Interviewer: A phenylalanine near the start of the target chain sits in a strand, where a binder can reach both its ring and its backbone. The target is a plasmid stabilization protein from the Parcubacteria group, and the binder is a nanobody.

The target sequence is: MRIFFDNKFIKDFKKLPRETHEDTDRLLALVKEDPFHSLLHTKKLGGPLAGLYSFRVKEYRVLFRIEKPDTVFLIEIGNRKDIYKK

The starting nanobody is: QVQLQESGGGLVQAGGSLRLSCATSTHISSFNAMAWFRQAPGKEREFVAVLSLTVSFTDYANSVKNRFTISRDNAKNTVYLQMNSLKPEDTAVYYCAAGDNLNNYLSLKFYDNWGQGTQVTVSS

Predicted complex (target, then binder):
Amino acid sequence: MRIFFDNKFIKDFKKLPRETHEDTDRLLALVKEDPFHSLLHTKKLGGPLAGLYSFRVKEYRVLFRIEKPDTVFLIEIGNRKDIYKK
Amino acid sequence: QVQLQESGGGLVQAGGSLRLSCATSTHISSFNAMAWFRQAPGKEREFVAVLSLTVSFTDYANSVKNRFTISRDNAKNTVYLQMNSLKPEDTAVYYCAAGDNLNNYLSLKFYDNWGQGTQVTVSS
Repeated sequence: MRIFFDNKFIKDFKKLPRETHEDTDRLLALVKEDPFHSLLHTKKLGGPLAGLYSFRVKEYRVLFRIEKPDTVFLIEIGNRKDIYKK
Repeated sequence: QVQLQESGGGLVQAGGSLRLSCATSTHISSFNAMAWFRQAPGKEREFVAVLSLTVSFTDYANSVKNRFTISRDNAKNTVYLQMNSLKPEDTAVYYCAAGDNLNNYLSLKFYDNWGQGTQVTVSS
């Protein structure tokens, strides 16, 4: 898979604790292999977020979409309490 | 003004190896990404490899995957392109680029800083 990073994702990522950076980097290796890799526990979102997916990094969530044929677009990363608000 | 300077180009026989260097005039972490592009005579400049300086991520053009490796040395403010199993089709001017956008790292327009290029020639 190719991975593109929204500017919001990069901005949000830079604000996170260092240990969350390391966890996120490990999970990105799995996303590059398969965004539905069992270790990601990827969740399909509904309602206002229909068509999007998320996976967990500690108390944070990475919001993403899949673009055909083989691209993952990382949209944002944030606290689970805030990331689902749209 | 940030300056990028490529080096390490030259003439090599097919099957050979070269390592390109791209030195920056500022600390390498002042960018979100560094990349290599190449341009053969009569062709458009094309993506070769990218290294994210923010997340642990690299990517390659399909034509160079498993033969080329992008890497960095933070102490030297330098990004490298190790080129193995070189083919005549790899003959081009190789350009180093740096920028802040990872939302389409394949596109030239997302890189704000470019080197002057280094020639790589692969003979049969």

How should I read the trials?

Designer: Every structure, and every verdict on whether binding rises, falls or holds, is computed rather than measured. Each trial makes one or two swaps in the parent, the best nanobody so far. Numbering runs sequentially along each chain, with no antibody scheme, so that phenylalanine is target Phe5.

Interviewer: True or false: with Leu102→Ala in the CDR3 loop, predicted binding falls below the parent's.

Designer: True, by a wide margin. Binder Leu102 makes a backbone-to-backbone hydrogen bond with target Phe5 and rests against target Phe5 and Ile10. The alanine variant cannot be placed reliably, so I can only infer that the lost hydrophobic bulk matters.

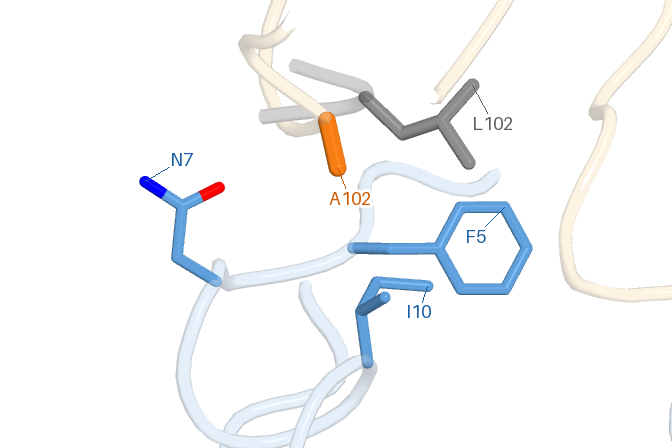
Binder Leu102→Ala, with the old side chain in gray, the new one in orange, and target Phe5, Asn7 and Ile10 in blue. In every panel, a dashed line is a polar contact in that particular model; some don't hold up in repeat predictions, and the text doesn't count them.

Interviewer: How does Ser52→Val, in CDR2, fare against the parent?

Designer: It is predicted to fare better, and becomes the new parent. The serine has no consistent contact, whereas valine meets target Phe5. A small nonpolar side chain probably suits that ring better than a hydroxyl does.

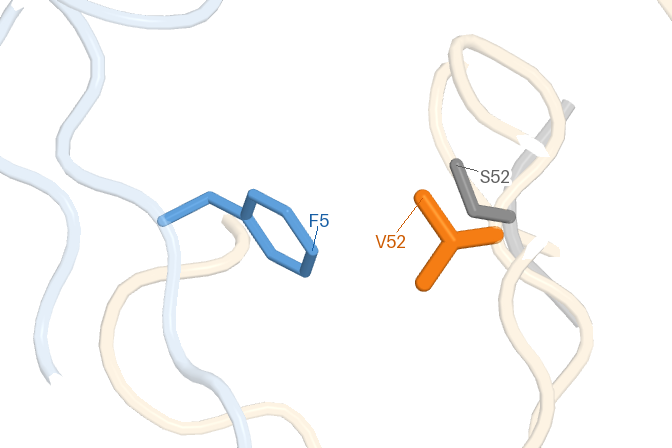
Binder Ser52→Val beside target Phe5.

Interviewer: Do Val55→Asp in CDR2 and Asn101→Thr in CDR3 together leave binding unchanged?

Designer: No, predicted binding drops sharply. Binder Val55 nestles among target Phe5, Phe13 and Leu28, while binder Asn101 only grazes target Asn7. The variant has no trustworthy placement. A charge in that hydrophobic patch is the likelier cause, but the trial doesn't separate the swaps.

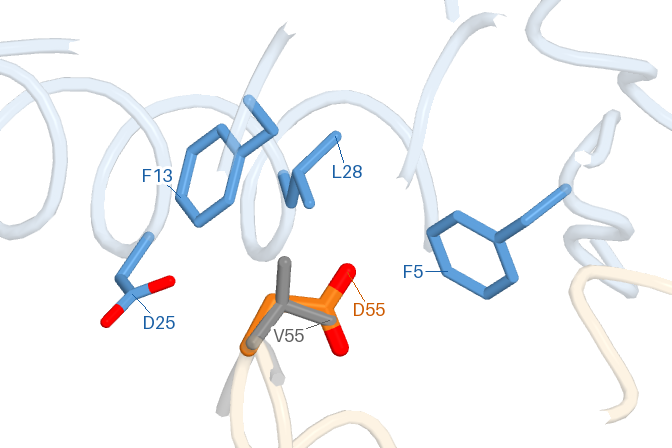
Binder Val55→Asp, laid onto the parent's pose, with target Phe5, Phe13, Asp25 and Leu28.

Interviewer: Pick the word for binding with Asn101→Asp and Asn103→Arg, both in CDR3: stronger or weaker?

Designer: Stronger, by prediction, so both carry forward. Binder residue 101 still just brushes target Asn7. Arginine, like the asparagine it replaces, pairs its backbone with target Phe5 and lies against target Phe73. These unchanged contacts don't explain the gain, and neither swap can claim it alone.

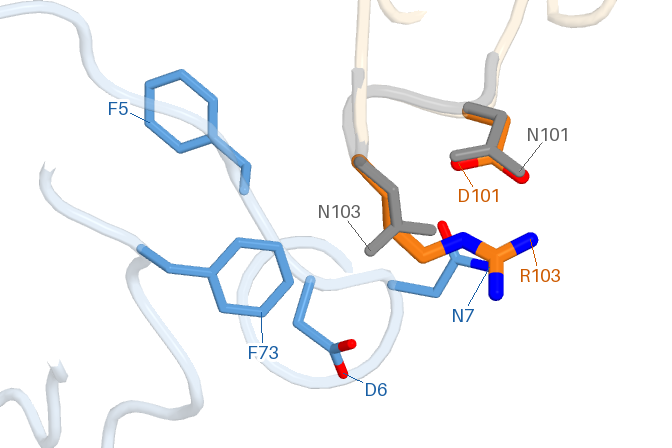
Binder Asn103→Arg and Asn101→Asp with target Phe5, Asp6, Asn7 and Phe73.

Interviewer: True or false: with Ser56→Thr and Asp59→Phe in CDR2, the nanobody no longer matches its parent.

Designer: True, it is expected to bind far less well. Threonine keeps the serine's hydrogen bonds to target Asp25. Phenylalanine touches target Arg2 but cannot form the aspartate's salt bridge to it. Losing that charge pair plausibly hurts, even though binder Tyr105 gains contact with target Ile3 and Phe5, but the threonine may contribute too.

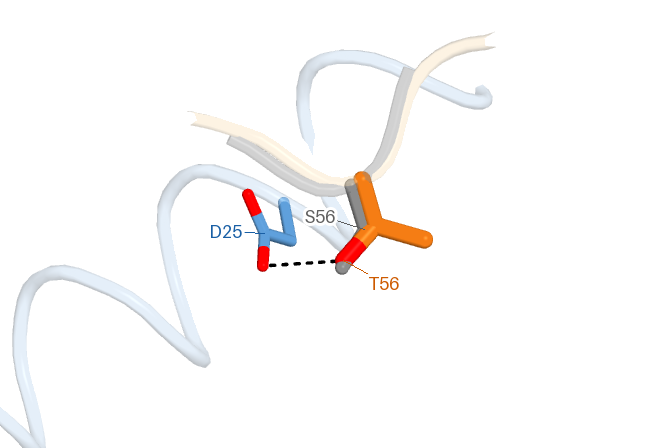
Binder Ser56→Thr next to target Asp25.

Interviewer: How does Phe57→Tyr in CDR2 compare?

Designer: It fares better in the model and becomes the parent. The ring stays against target Ile3, Phe5 and Lys32, and a hydrogen bond to the backbone of target Ile3 appears. The hydroxyl seems to add a polar anchor without sacrificing packing. Elsewhere, binder Tyr105 now reaches target Arg2, and binder Ser56 loses a hydrogen bond to target Asp25.

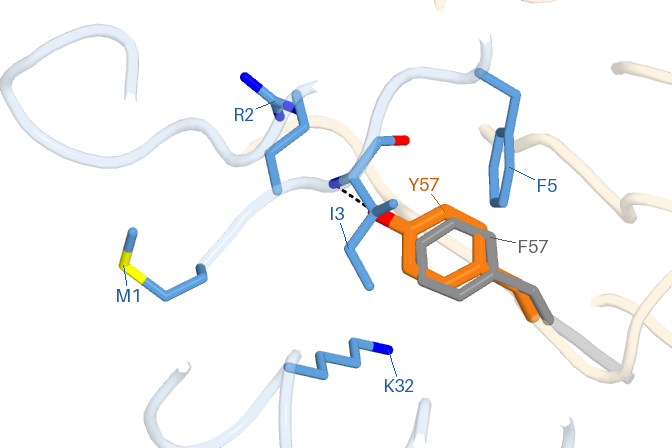
Binder Phe57→Tyr among target Met1, Arg2, Ile3, Phe5 and Lys32.

Interviewer: Does Tyr105→Lys in CDR3 leave binding unchanged?

Designer: No, computed binding falls steeply. Lysine retains the tyrosine's hydrogen bond to the backbone of target Ile3 and its contact with target Phe4. However, it loses target Arg2, and binder Asn104 comes away from target Phe4. A positive charge may sit poorly beside that arginine.

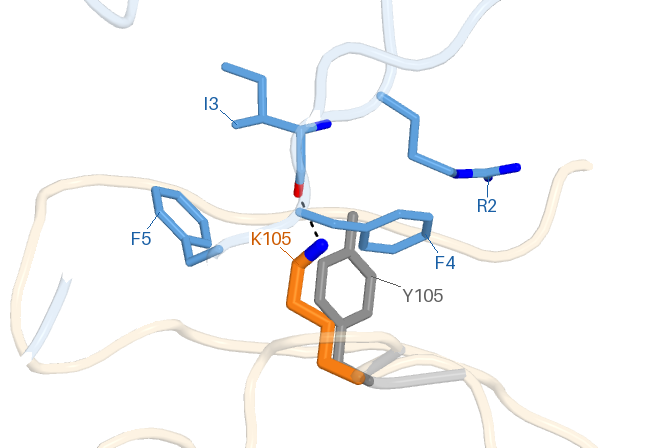
Binder Tyr105→Lys with target Arg2, Ile3, Phe4 and Phe5.

Interviewer: Stronger or weaker with Tyr57→Glu?

Designer: Much weaker, the prediction says. Glutamate forms a salt bridge with target Lys32 but gives up the ring's packing and the hydrogen bond to target Ile3. Binder Ser56 also loses its hold on target Asp25. A charge pair apparently cannot replace an aromatic ring here.

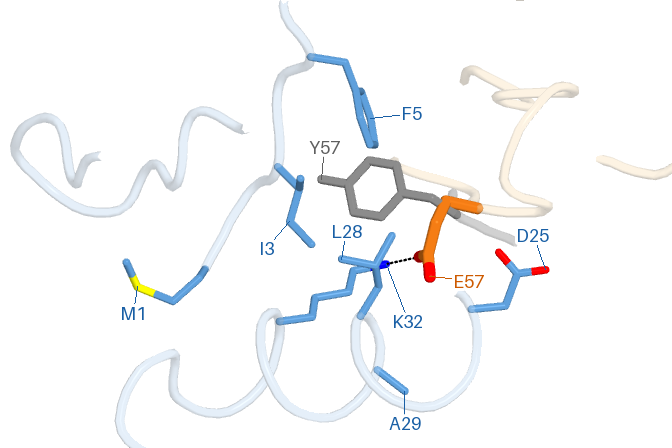
Binder Tyr57→Glu with target residues including Ile3, Phe5, Asp25 and Lys32.

Interviewer: True or false: Asn32→Lys in CDR1 leaves the nanobody behind its parent.

Designer: True, it is predicted to bind less well. The asparagine hydrogen-bonds to target Lys14, while the new lysine leans on target Ile10 instead. The cost probably comes from losing that bond and bringing like charges near each other.

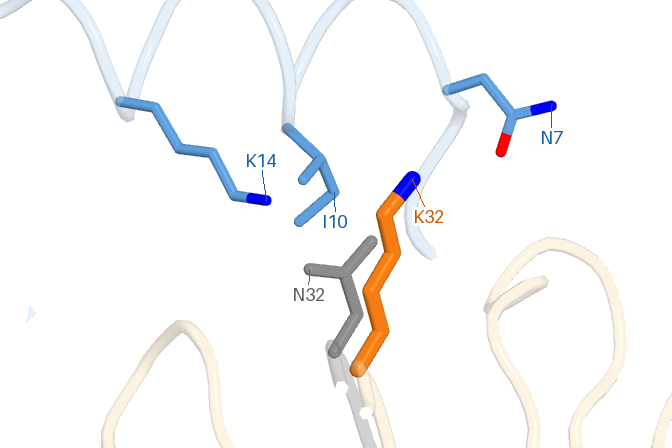
Binder Asn32→Lys near target Asn7, Ile10 and Lys14.

Interviewer: How would you describe the variant with Thr54→Ile in CDR2 and Leu106→Trp in CDR3?

Designer: It fares worse in the prediction. Binder residue 54 still touches target Ile10, and binder residue 106 still covers target Arg2 and Phe4. Binder Ser56 trades packing for a hydrogen bond at target Asp25, and binder Val52 recovers a contact with target Phe5 that the parent now lacks. Nothing there clearly explains the decline or singles out either swap.

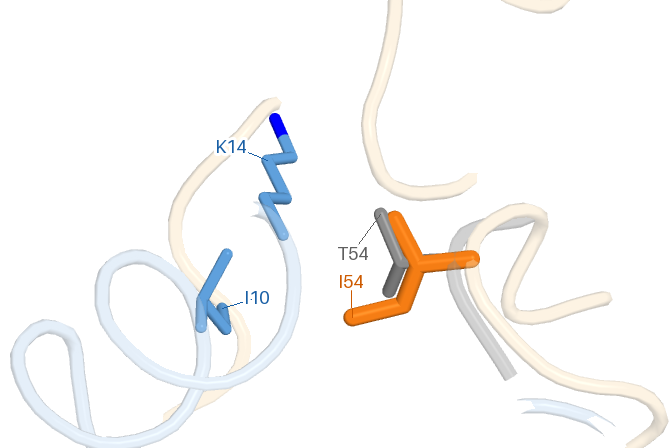
Binder Thr54→Ile beside target Ile10 and Lys14.

Interviewer: Is binding unchanged with Tyr105→Asp?

Designer: No, modelled binding goes far down. Aspartate only skims target Phe4, losing the contact with target Arg2 and the hydrogen bond to target Ile3, although binder Val52 again meets target Phe5. With lysine also faring badly, this position appears to dislike either charge.

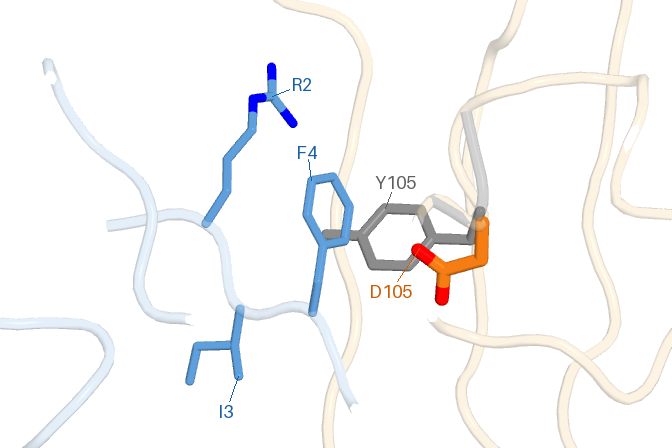
Binder Tyr105→Asp with target Arg2, Ile3 and Phe4.

Interviewer: Which word fits Tyr105→Ile: stronger or weaker?

Designer: Neither; predicted binding is about equal, and the parent keeps its tyrosine. Isoleucine sits against target Phe4, without the hydrogen bond or the contact with target Arg2. Since lysine keeps that bond and still fares badly, I infer that uncharged, hydrophobic cover for target Phe4 is what counts.

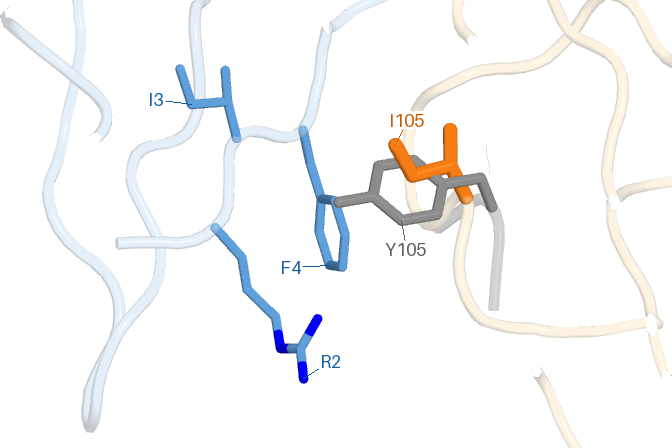
Binder Tyr105→Ile with target Arg2, Ile3 and Phe4.

Interviewer: True or false: Thr54→Glu with Leu102→Tyr falls short of the parent.

Designer: True, predicted binding is far weaker. Glutamate extends the threonine's reach from target Ile10 to target Phe13 and Lys14. Tyrosine still touches target Phe5 and Ile10 but lacks the leucine's backbone hydrogen bond. The bonds from binder Asn32 to target Lys14 and binder Tyr105 to target Ile3 also vanish. Extra bulk may be shifting the loops, though either swap could be responsible.

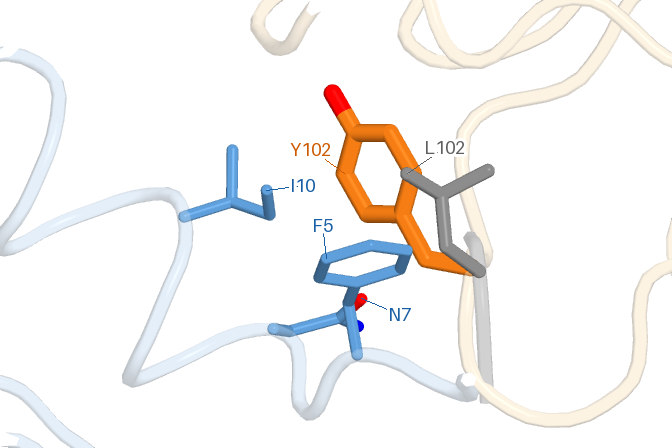
Binder Leu102→Tyr near target Phe5, Asn7 and Ile10.

Interviewer: Briefly, how does Ser56→Phe fare?

Designer: About equally in the model, so the serine stays. Both residues lie against target Asp25 and hydrogen-bond to it through their own backbone. That may be why such different side chains are tolerated.

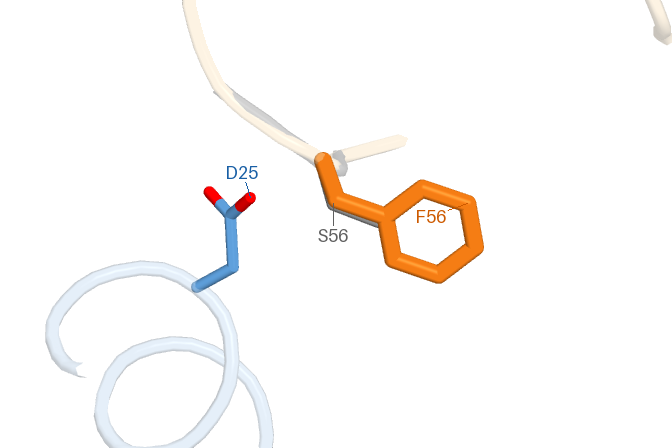
Binder Ser56→Phe next to target Asp25.

Interviewer: Does Leu102→Ala, now made in the current parent, leave binding unchanged?

Designer: No, predicted binding again drops heavily. Alanine keeps the backbone bond and contact with target Phe5 but no longer reaches target Ile10. Binder Ser56 also leaves target Asp25. New contacts, from binder Val52 to target Phe5 and binder Arg103 to target Asp6 and Asn7, don't compensate. This suggests that backbone pairing is not enough without the leucine's side chain.

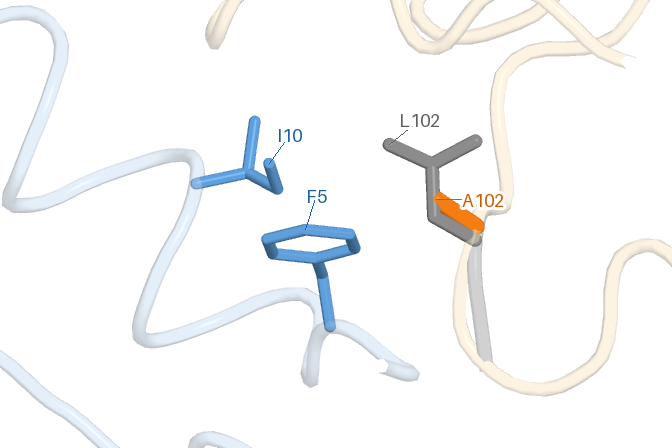
Binder Leu102→Ala with target Phe5 and Ile10.

Interviewer: Choose a word for Arg103→Tyr: stronger or weaker?

Designer: Weaker, as computed. Tyrosine preserves both the backbone pairing with target Phe5 and the contact with target Phe73, so the contacts leave the preference for arginine unexplained.

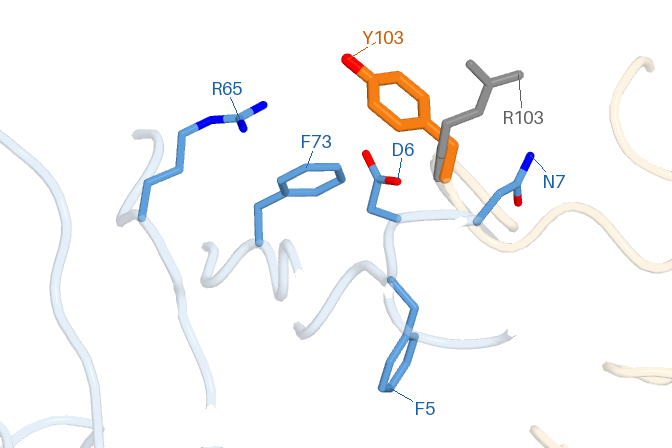
Binder Arg103→Tyr among target Phe5, Asp6, Asn7, Arg65 and Phe73.

Interviewer: True or false: with Val55→Ile and Leu106→Gly, the nanobody no longer equals its parent.

Designer: True, it is expected to bind less well. Isoleucine keeps the valine's partners and adds target Phe9, while binder Thr54 shifts from target Ile10 to Lys14. Glycine gives up the leucine's contacts with target Arg2 and Phe4. That loss is the likelier cause, but the isoleucine's own effect remains unknown.

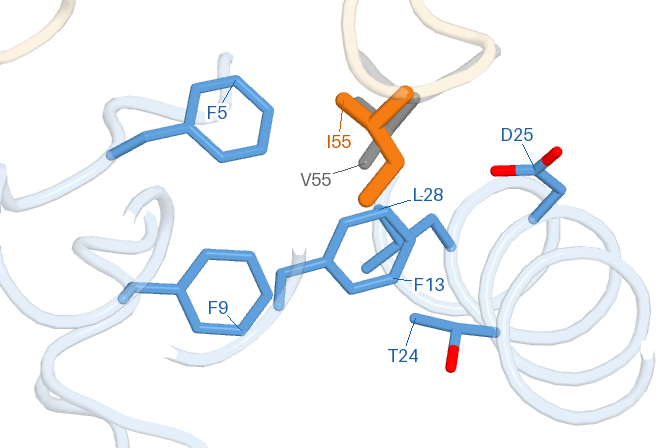
Binder Val55→Ile with target residues including Phe5, Phe9, Phe13 and Leu28.

Interviewer: How does Asp101→Leu compare with the parent?

Designer: It is predicted to fare far worse. Either residue makes only glancing contact with target Asn7, and elsewhere binder Asp59 loses its packing against target Arg2. That hardly explains so large a drop. Aspartate might support the loop's shape or suit a water-exposed spot, but this is conjecture.

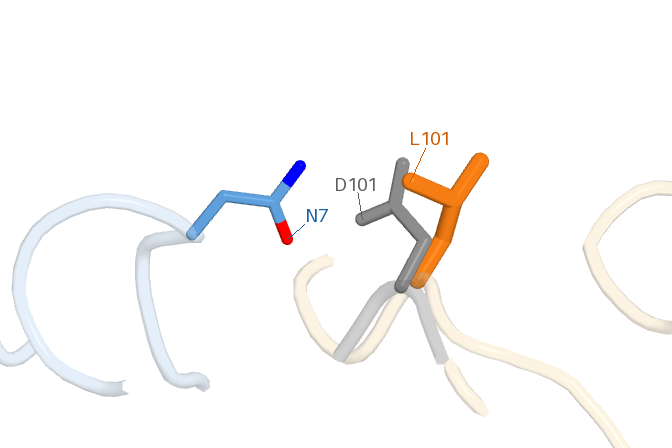
Binder Asp101→Leu beside target Asn7.

Interviewer: Which design comes out best overall?

Designer: The one carrying Ser52→Val, Phe57→Tyr, Asn101→Asp and Asn103→Arg. It is predicted to bind far better than the starting nanobody, and its interface is modelled with confidence.

Its sequence is: QVQLQESGGGLVQAGGSLRLSCATSTHISSFNAMAWFRQAPGKEREFVAVLVLTVSYTDYANSVKNRFTISRDNAKNTVYLQMNSLKPEDTAVYYCAAGDDLRNYLSLKFYDNWGQGTQVTVSS

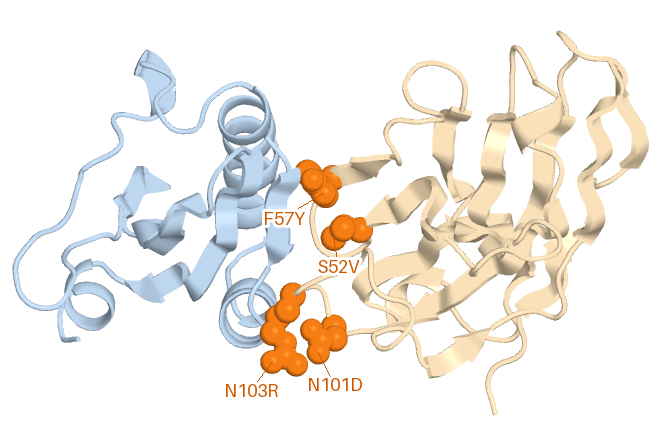
The whole final complex, with the target in pale blue, the binder in pale orange and the side chains that differ from the start as orange spheres.

Interviewer: So what does this target want from a binder?

Designer: The predictions favor backbone pairing with target Phe5 through binder positions 102 and 103, surrounded by hydrophobic packing. On the binder, that means leucine at 102 to reach target Ile10, valine at 55 for the patch of target Phe5, Phe13 and Leu28, and tyrosine at 57 to combine a ring with a hydrogen bond. Valine is preferred to serine at 52, although its contact comes and goes. Target Phe4 is best covered by tyrosine or isoleucine at binder 105, alongside leucine at 106.

Around that core, they favor binder Asn32 facing target Lys14, binder Asp59 facing target Arg2, and binder Asp101 and Arg103, for reasons the contacts don't reveal. Binder position 56 accepts serine or phenylalanine. The preferences at binder 55, 59 and 106 are less certain, because they rest on paired swaps.

They argue against putting charge at binder 105, glutamate at 57, lysine at 32, alanine at 102, leucine at 101 and, probably, aspartate at 55.